Q: The target is a primosomal protein N' 3' DNA-binding domain-containing protein from Rhizobiaceae.

Its sequence: MTEATALLVAAVKFKWQKDDKTYDYFIPNGLAPLVEVGRKVVVETARGETTVEVVSIKSESEKAQKTILRIVEPEVADEGEKA

The starting antibody Fv, numbered sequentially along each chain: VH: QVQLQESGPGLVAPSQSLSITCTVSGFSLTYYQVNWVRQPPGKGLEWLGMISVAGSTQYNSALKSRLSISKDNSKSQVFLKMNSLHTDDTARYYCARNYYTGLDYWGQGTTVTVSS VL: DIVLTQSPASLSASVGETVTITCRASGNVLRVLAWYQQKQGKSPQLLVYYTDKLADGVPSRFSGSGSGTQYSLKINSLQPDDFGSYYCQHDLYLSTFGGGTKLEIK

Predicted structure:
Amino acid sequence: MTEATALLVAAVKFKWQKDDKTYDYFIPNGLAPLVEVGRKVVVETARGETTVEVVSIKSESEKAQKTILRIVEPEVADEGEKA
Amino acid sequence: QVQLQESGPGLVAPSQSLSITCTVSGFSLTYYQVNWVRQPPGKGLEWLGMISVAGSTQYNSALKSRLSISKDNSKSQVFLKMNSLHTDDTARYYCARNYYTGLDYWGQGTTVTVSS
Amino acid sequence: DIVLTQSPASLSASVGETVTITCRASGNVLRVLAWYQQKQGKSPQLLVYYTDKLADGVPSRFSGSGSGTQYSLKINSLQPDDFGSYYCQHDLYLSTFGGGTKLEIK
Repeated sequence: MTEATALLVAAVKFKWQKDDKTYDYFIPNGLAPLVEVGRKVVVETARGETTVEVVSIKSESEKAQKTILRIVEPEVADEGEKA
Repeated sequence: QVQLQESGPGLVAPSQSLSITCTVSGFSLTYYQVNWVRQPPGKGLEWLGMISVAGSTQYNSALKSRLSISKDNSKSQVFLKMNSLHTDDTARYYCARNYYTGLDYWGQGTTVTVSS
Repeated sequence: DIVLTQSPASLSASVGETVTITCRASGNVLRVLAWYQQKQGKSPQLLVYYTDKLADGVPSRFSGSGSGTQYSLKINSLQPDDFGSYYCQHDLYLSTFGGGTKLEIK
């Protein structure tokens, strides 16, 4: 069992992108189980909150500066919260 | 029904090691991470560490050299080990699972007293 | 490591009053901040996560707010069941708890 050395990072693409460039956002500890490749998530940008798609998950990044804020919930994301 | 339950030794001598087992039910350790938190008598909550779904760990920086967290997904158990106990390690020890960025279910806690 | 400083450490209030508890972080926690209530002899219970999201079953008279290094929990129209201790927690990386605020009936 290896000890984690850094906060997990999602590499994402914005909807408007035409190239393969990705942008890195930290995944807060509690969101890590919810974040998968292909998942749509919300990030904070200079222009406000924006939905992006996760294209890979990395264990380190030199360029990440902000976090994923939340996932975009599928229709039934968590049965326990709807009590 | 989601439940977490801690089981520990109760009384332990200084310099010895502490081992606590968190047994979970109603959810899978392959989908949820688990945290360890302690509370000395009459004092506040102190985060000890966590184990992710994939098995990676994080530890409280001040205690890191003495802590080890592991799990067995097939037994639905998470384990806390703390070495080189001091009387200041006397506390109620909790395990709790993550939901988003909060700890939504906690065990009832188990009290560990470190005394000669 | 990020230190969370709660204030006040304790306060007394009457049923029906509105109170605000604050949590100041030594560094930006990027709104990844939760609030817990703990009653005497019981396990903590999640009230708020990610600054202002109420946990399931938590009454709407609880509300969280904040950004950057400054966060607050507001409790409107205190009920008898609200007395106890309150803790903030960030869970960005290497999680920490605040020192707690004890809310007592006046």

A: All structures and effects on binding here are computed predictions, not measurements.

Q: VH Val53 in CDR-H2 rests on target Pro33, VH Gly55 grazes target Met1, and VH Thr101 in CDR-H3 meets target Pro28. Does VH Val53→Tyr + VH Gly55→Ile + VH Thr101→Met make the binder stick better?

A: No, predicted binding is worse, with no reliable pose. All the new side chains are larger, so crowding is plausible.

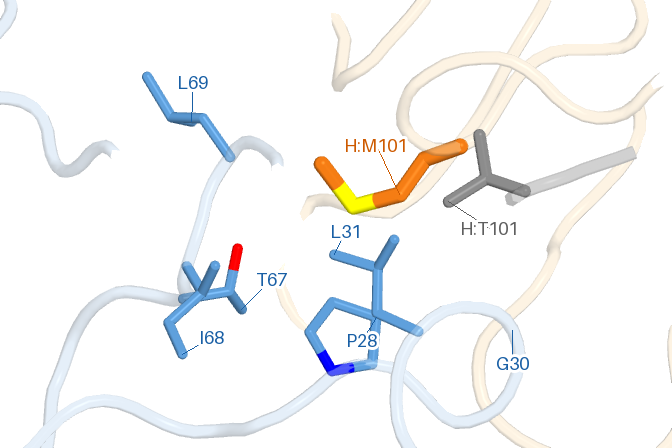
VH Thr101→Met near target Pro28 and Leu69, with the old side chain gray, the new one orange and target residues blue. Each close-up shows one of several predicted models, with close polar atoms joined by dashes; some don't hold up in repeat predictions, and the text doesn't count them.

Q: In CDR-L3, VL Asp91 hydrogen-bonds to target Asn29 and Gly30, and VL Leu94 brushes Asn29. VL Ala55 has no steady contact. How does VL Ala55→Ser + VL Asp91→Ile + VL Leu94→Arg look?

A: Poor; modelled binding deteriorates and the placement is uncertain. Isoleucine lacks aspartate's hydrogen-bonding side chain, which may contribute.

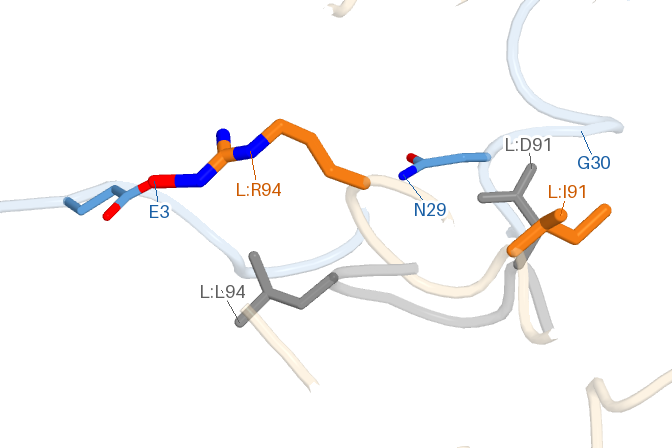
VL Asp91→Ile and VL Leu94→Arg beside target Asn29 and Gly30.

Q: VH Tyr59 and VH Asn98 skim target Glu3 and Gly30, respectively. VL Leu92 lies against target Leu7, its backbone bonded to Asn29's. Rate VH Tyr59→Val + VH Asn98→Ile + VL Leu92→Val for affinity.

A: Negative, most likely: no dependable complex is predicted. Valine may fit Leu7 less well, but no substitution is isolated.

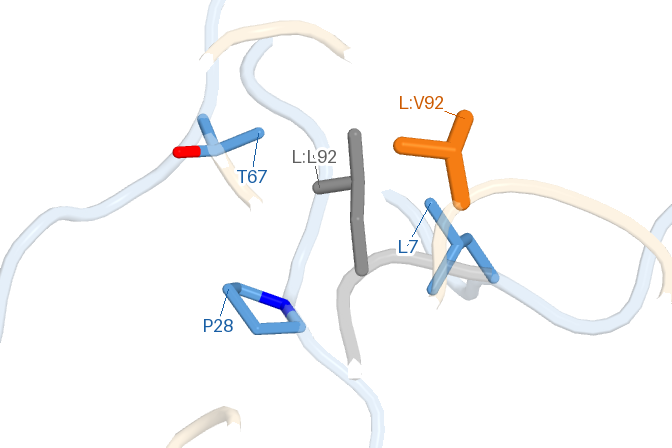
VL Leu92→Val near target Leu7 and Pro28.

Q: VL Tyr50 in CDR-L2 leans on target Leu69, VL Asp91 holds target Asn29 and Gly30, and VL Tyr93 covers target Ala6 and Leu7 while bonding to Thr5's backbone. Characterise VL Tyr50→Asn + VL Asp91→Glu + VL Tyr93→Met.

A: Unfavourable: predicted binding suffers, leaving the pose unresolved. Glutamate keeps the charge but may overreach, and methionine lacks tyrosine's hydroxyl.

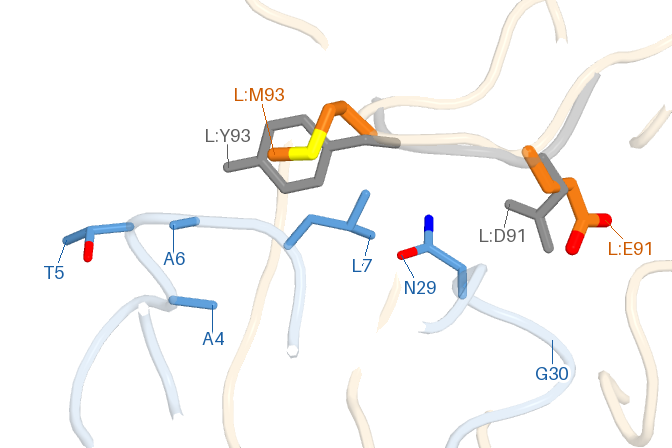
VL Tyr93→Met and VL Asp91→Glu, overlaid on the parent's pose near target Thr5, Leu7 and Asn29.

Q: VH Asn98 grazes target Gly30. VH Tyr100 contacts target Leu31 and Leu34 and hydrogen-bonds to Glu73, while VL Ser95 has no steady partner. Does VH Asn98→Gln + VH Tyr100→Asn + VL Ser95→Thr help?

A: Yes, predicted binding improves, and this mutant becomes the parent. The pose shifts: VH Gln98 sits against target Gly30, VH Asn100 meets target Arg70, and VL Lys53 forms salt bridges with target Glu44 and Glu49. VL Asp91 loses some hold on Asn29, and VL Tyr93 its Thr5 bond. Removing the bulky ring may allow a better seating.

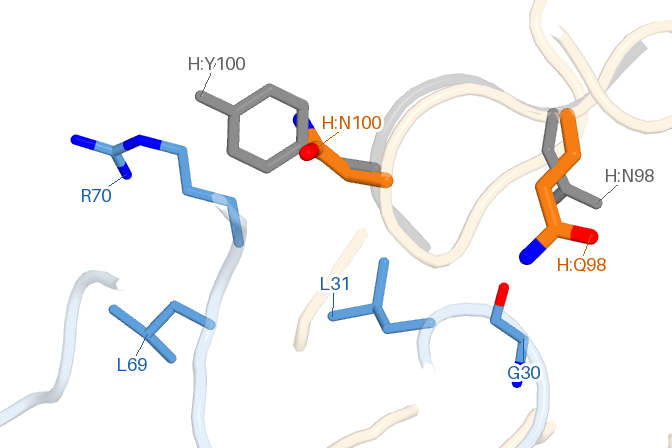
VH Tyr100→Asn and VH Asn98→Gln near target Gly30, Leu31 and Arg70, with the old binder laid onto the new pose.

Q: VH Gln33 in CDR-H1 now bonds to target Gly30's backbone and touches Pro33. How does VH Gln33→His look?

A: Very promising: predicted binding improves greatly, so it is carried forward. Histidine keeps the bond and lies against target Gly30, Pro33 and Leu34. Its compact ring probably covers this helical patch better. VH Asn100 gains target Leu31 and VL Asp91 regains a bond to Asn29, although the VH Thr101 contact with Pro28 and the VL Lys53 bridge to Glu44 lapse.

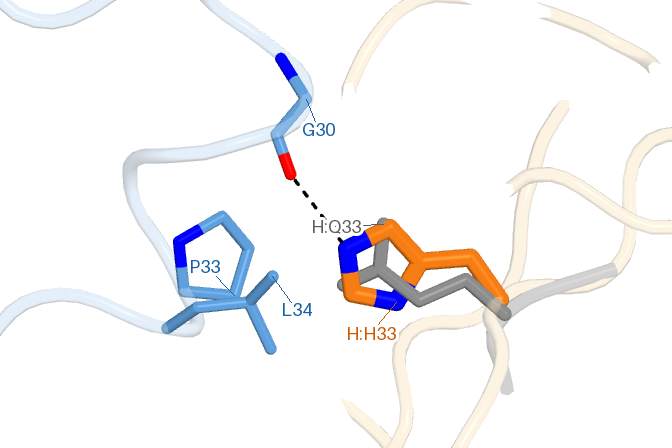
VH Gln33→His against target Gly30, Pro33 and Leu34, with the old binder laid onto the new pose.

Q: VH His33 occupies that patch, VH Val53 touches target Leu34, and VL Tyr93 meets target Leu7. Rate VH His33→Tyr + VH Val53→Thr + VL Tyr93→Asn.

A: Strongly negative, most likely, with no credible predicted pose. Tyrosine may be too long for histidine's place, while the other substitutions put polar groups beside leucines.

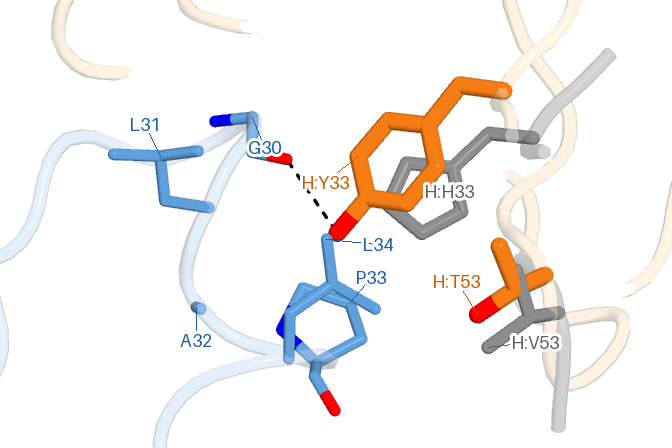
VH His33→Tyr and VH Val53→Thr near target Gly30, Pro33 and Leu34.

Q: VH Tyr99 skims target Glu73. VL Tyr50 bonds to target Thr67 and rests on Leu69, and VL Leu92 contacts target Leu7 and Asn29. Characterise VH Tyr99→Ser + VL Tyr50→Gly + VL Leu92→Thr.

A: Very unfavourable: modelled binding falls sharply and the docking is uncertain. Glycine offers no side chain to replace the lost contacts, and threonine may suit Leu7 poorly.

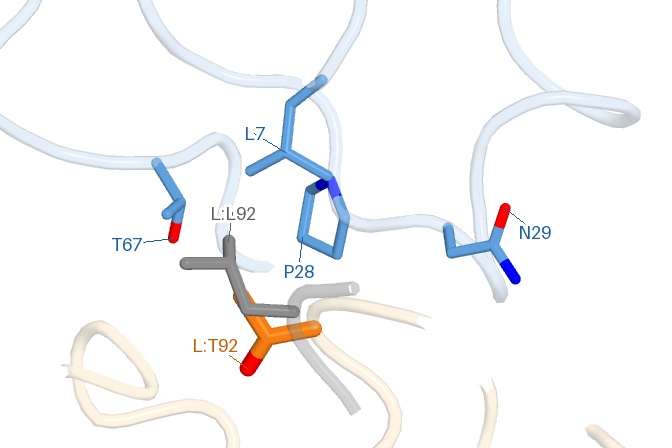
VL Leu92→Thr near target Leu7, Pro28 and Asn29.

Q: VH Tyr31 only brushes target Val76 and Ala77. Does VH Tyr31→Ser improve binding?

A: No, predicted binding stays roughly where it was, so the parent stands. Serine grazes target Glu79, and VH Thr101 returns to Pro28. The peripheral ring apparently contributes little.

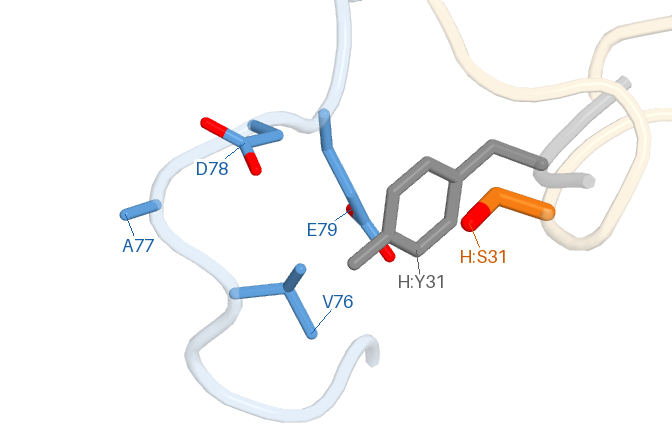
VH Tyr31→Ser near target Val76, Ala77 and Glu79.

Q: In CDR-L1, VL Leu30 nestles against target Phe26 and Thr67, and VL Val32 against Pro28. VL Leu92 meets target Leu7 and Asn29. How does VL Leu30→Asn + VL Val32→Ser + VL Leu92→Met look?

A: Very poor; predicted binding deteriorates badly, without a trustworthy pose. Asparagine and serine probably make poor partners for this largely nonpolar surface.

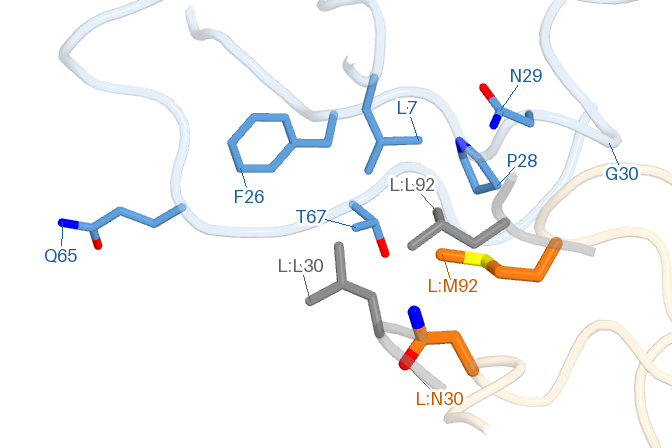
VL Leu92→Met and VL Leu30→Asn near target Leu7, Phe26 and Thr67.

Q: VL Leu92 and VL Tyr93 both touch target Leu7. VL Leu92 also bonds to target Asn29, which VL Leu94 skims. Rate VL Leu92→Arg + VL Tyr93→Leu + VL Leu94→Tyr.

A: Strongly negative, most likely; no convincing complex is predicted. A charge beside Leu7 could be costly, as could reshaping so much of CDR-L3.

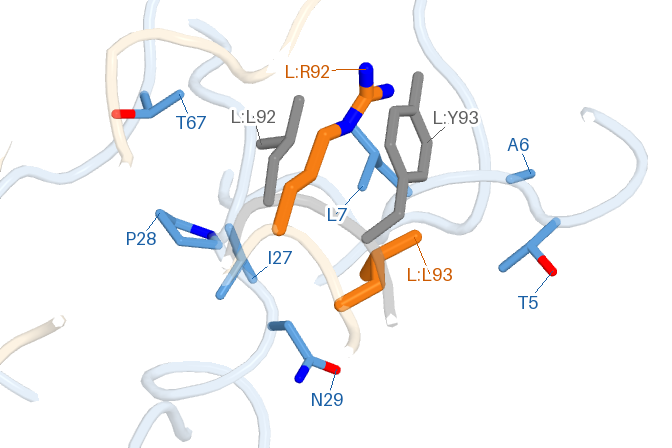
VL Tyr93→Leu and VL Leu92→Arg, overlaid on the parent's pose near target Leu7 and Asn29.

Q: VH Tyr31 grazes target Val76 and Ala77, while VH Ala54 and VH Gly102 lack steady contacts. Characterise VH Tyr31→Ser + VH Ala54→Ser + VH Gly102→Ala.

A: Favourable: predicted binding improves, making this the parent. The pose shifts and VH Thr101 regains target Pro28, but no new side chain steadily touches the target. VH Tyr31→Ser alone restores that contact without benefit, so the contacts leave the gain unexplained.

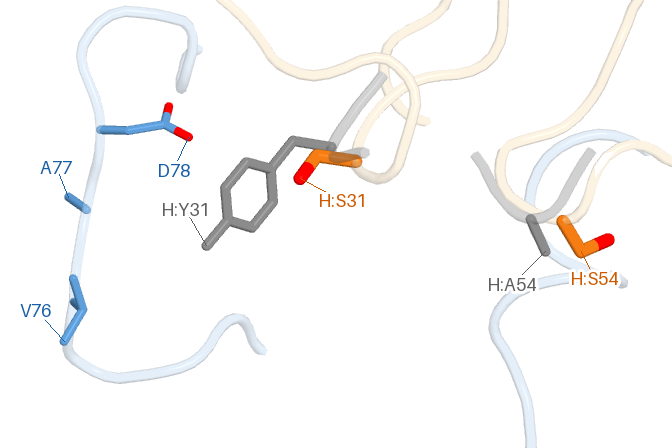
VH Tyr31→Ser and VH Ala54→Ser, with target Val76, Ala77 and Asp78.

Q: VL Val29 has no steady target contact. Does VL Val29→Ile strengthen binding?

A: No, modelled binding is about the same, and the parent is kept. Isoleucine also stays clear of the target, which probably explains the indifference.

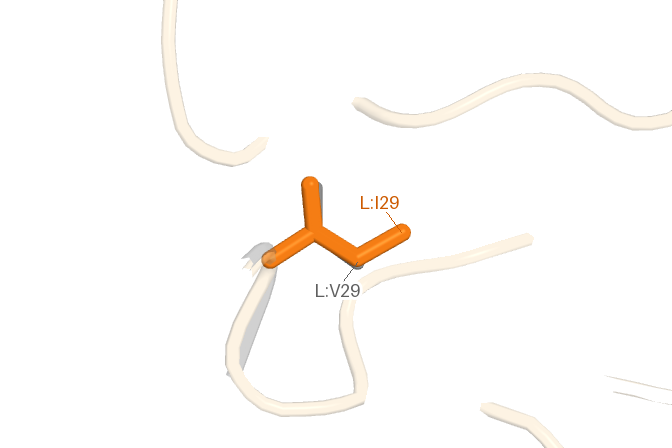
VL Val29→Ile, with no target residue close enough to draw.

Q: VH Asn100 lies against target Leu31 and Arg70, VL Leu30 against target Phe26 and Thr67, and VL Leu92 against target Leu7, with its backbone bond to Asn29. How does VH Asn100→Gly + VL Leu30→Tyr + VL Leu92→Ile look?

A: Very poor; predicted binding drops steeply. VL Tyr30 and VL Ile92 keep the old contacts, adding target Leu7 and Pro28 respectively. However, VH Gly100 merely skims target Gly30 and Leu31, and VL Tyr50 loses its Thr67 bond. The extra packing apparently cannot offset those losses.

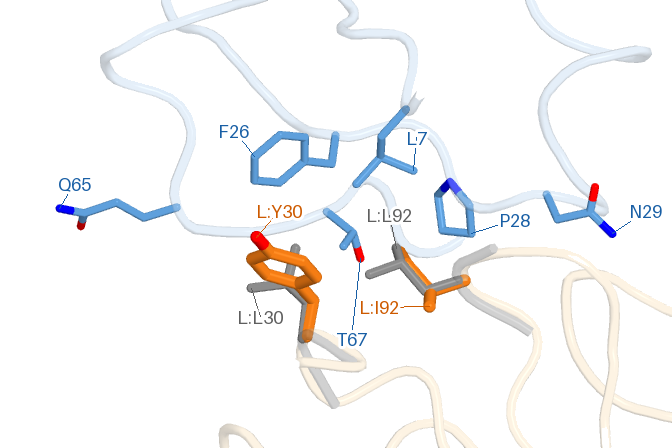
VL Leu92→Ile and VL Leu30→Tyr near target Leu7, Phe26, Pro28 and Thr67.

Q: VH Tyr99 brushes target Glu73, VH Ala102 has no steady partner, and VL Tyr50 engages target Thr67 and Leu69. Rate VH Tyr99→Asp + VH Ala102→Glu + VL Tyr50→Glu.

A: Positive, most likely, and this predicted gain is kept. VL Glu50 forms a salt bridge with target Arg70, and VH Asn100 bonds to target Ile71's backbone. Neither new VH acid makes steady contact. Charge pairing plausibly helps, even though VL Glu50 sits near target Glu49 and VL Lys53 near Arg70, both like-charge pairs.

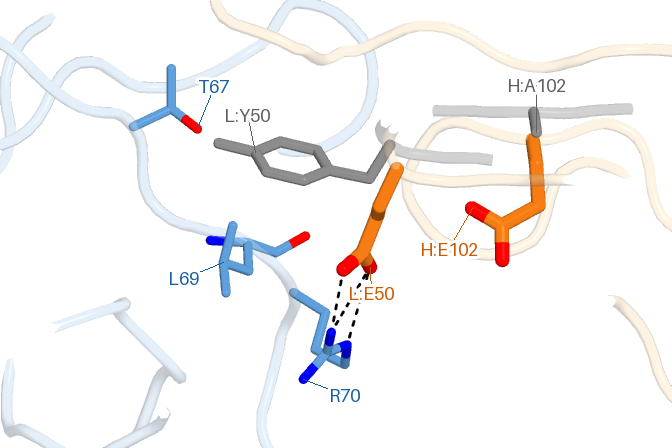
VL Tyr50→Glu and VH Ala102→Glu near target Thr67, Leu69 and Arg70.

Q: Which design is best overall?

A: That mutant, predicted to bind far better than the start, with a confidently modelled interface.

Its sequence: VH: QVQLQESGPGLVAPSQSLSITCTVSGFSLTSYHVNWVRQPPGKGLEWLGMISVSGSTQYNSALKSRLSISKDNSKSQVFLKMNSLHTDDTARYYCARQDNTELDYWGQGTTVTVSS VL: DIVLTQSPASLSASVGETVTITCRASGNVLRVLAWYQQKQGKSPQLLVYETDKLADGVPSRFSGSGSGTQYSLKINSLQPDDFGSYYCQHDLYLTTFGGGTKLEIK

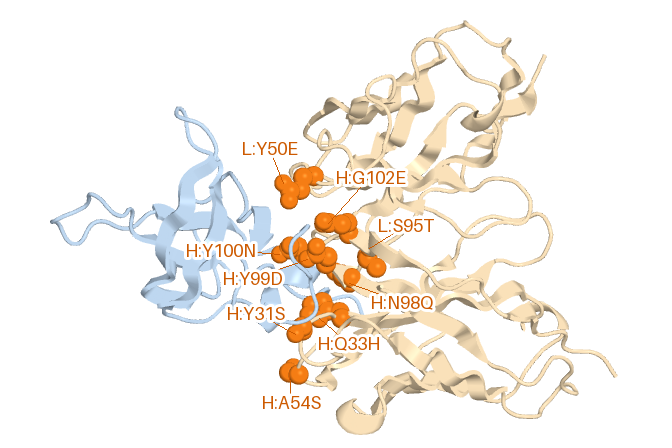
The final complex, with the target pale blue, the binder pale orange and side chains that differ from the start as orange spheres.

Q: What does this target want from a binder?

A: The predictions favour gripping the target's stretch from Pro28 to Leu34. The clearest single gain is histidine at VH 33, combining a backbone hydrogen bond to Gly30 with packing on Pro33 and Leu34. VH Val53 adds nonpolar cover, while VL Asp91, VH Gln58 and the VL Leu92 backbone hydrogen-bond to target Asn29.

Alongside, they favour hydrophobic VL Leu30, Val32, Leu92 and Tyr93 over target Leu7, Phe26 and Pro28. The target's strands suit polar partners: VL Glu50 for Arg70, VL Lys53 for Glu49, and VH Asn100 for Ile71's backbone. VH Tyr32 also bonds to target Glu79.

They argue against polar replacements on the hydrophobic patch, glycine at VH 100 or VL 50, and replacing VH His33, VL Asp91 or VL Leu92. These cautions come from combined substitutions, so individual blame remains uncertain.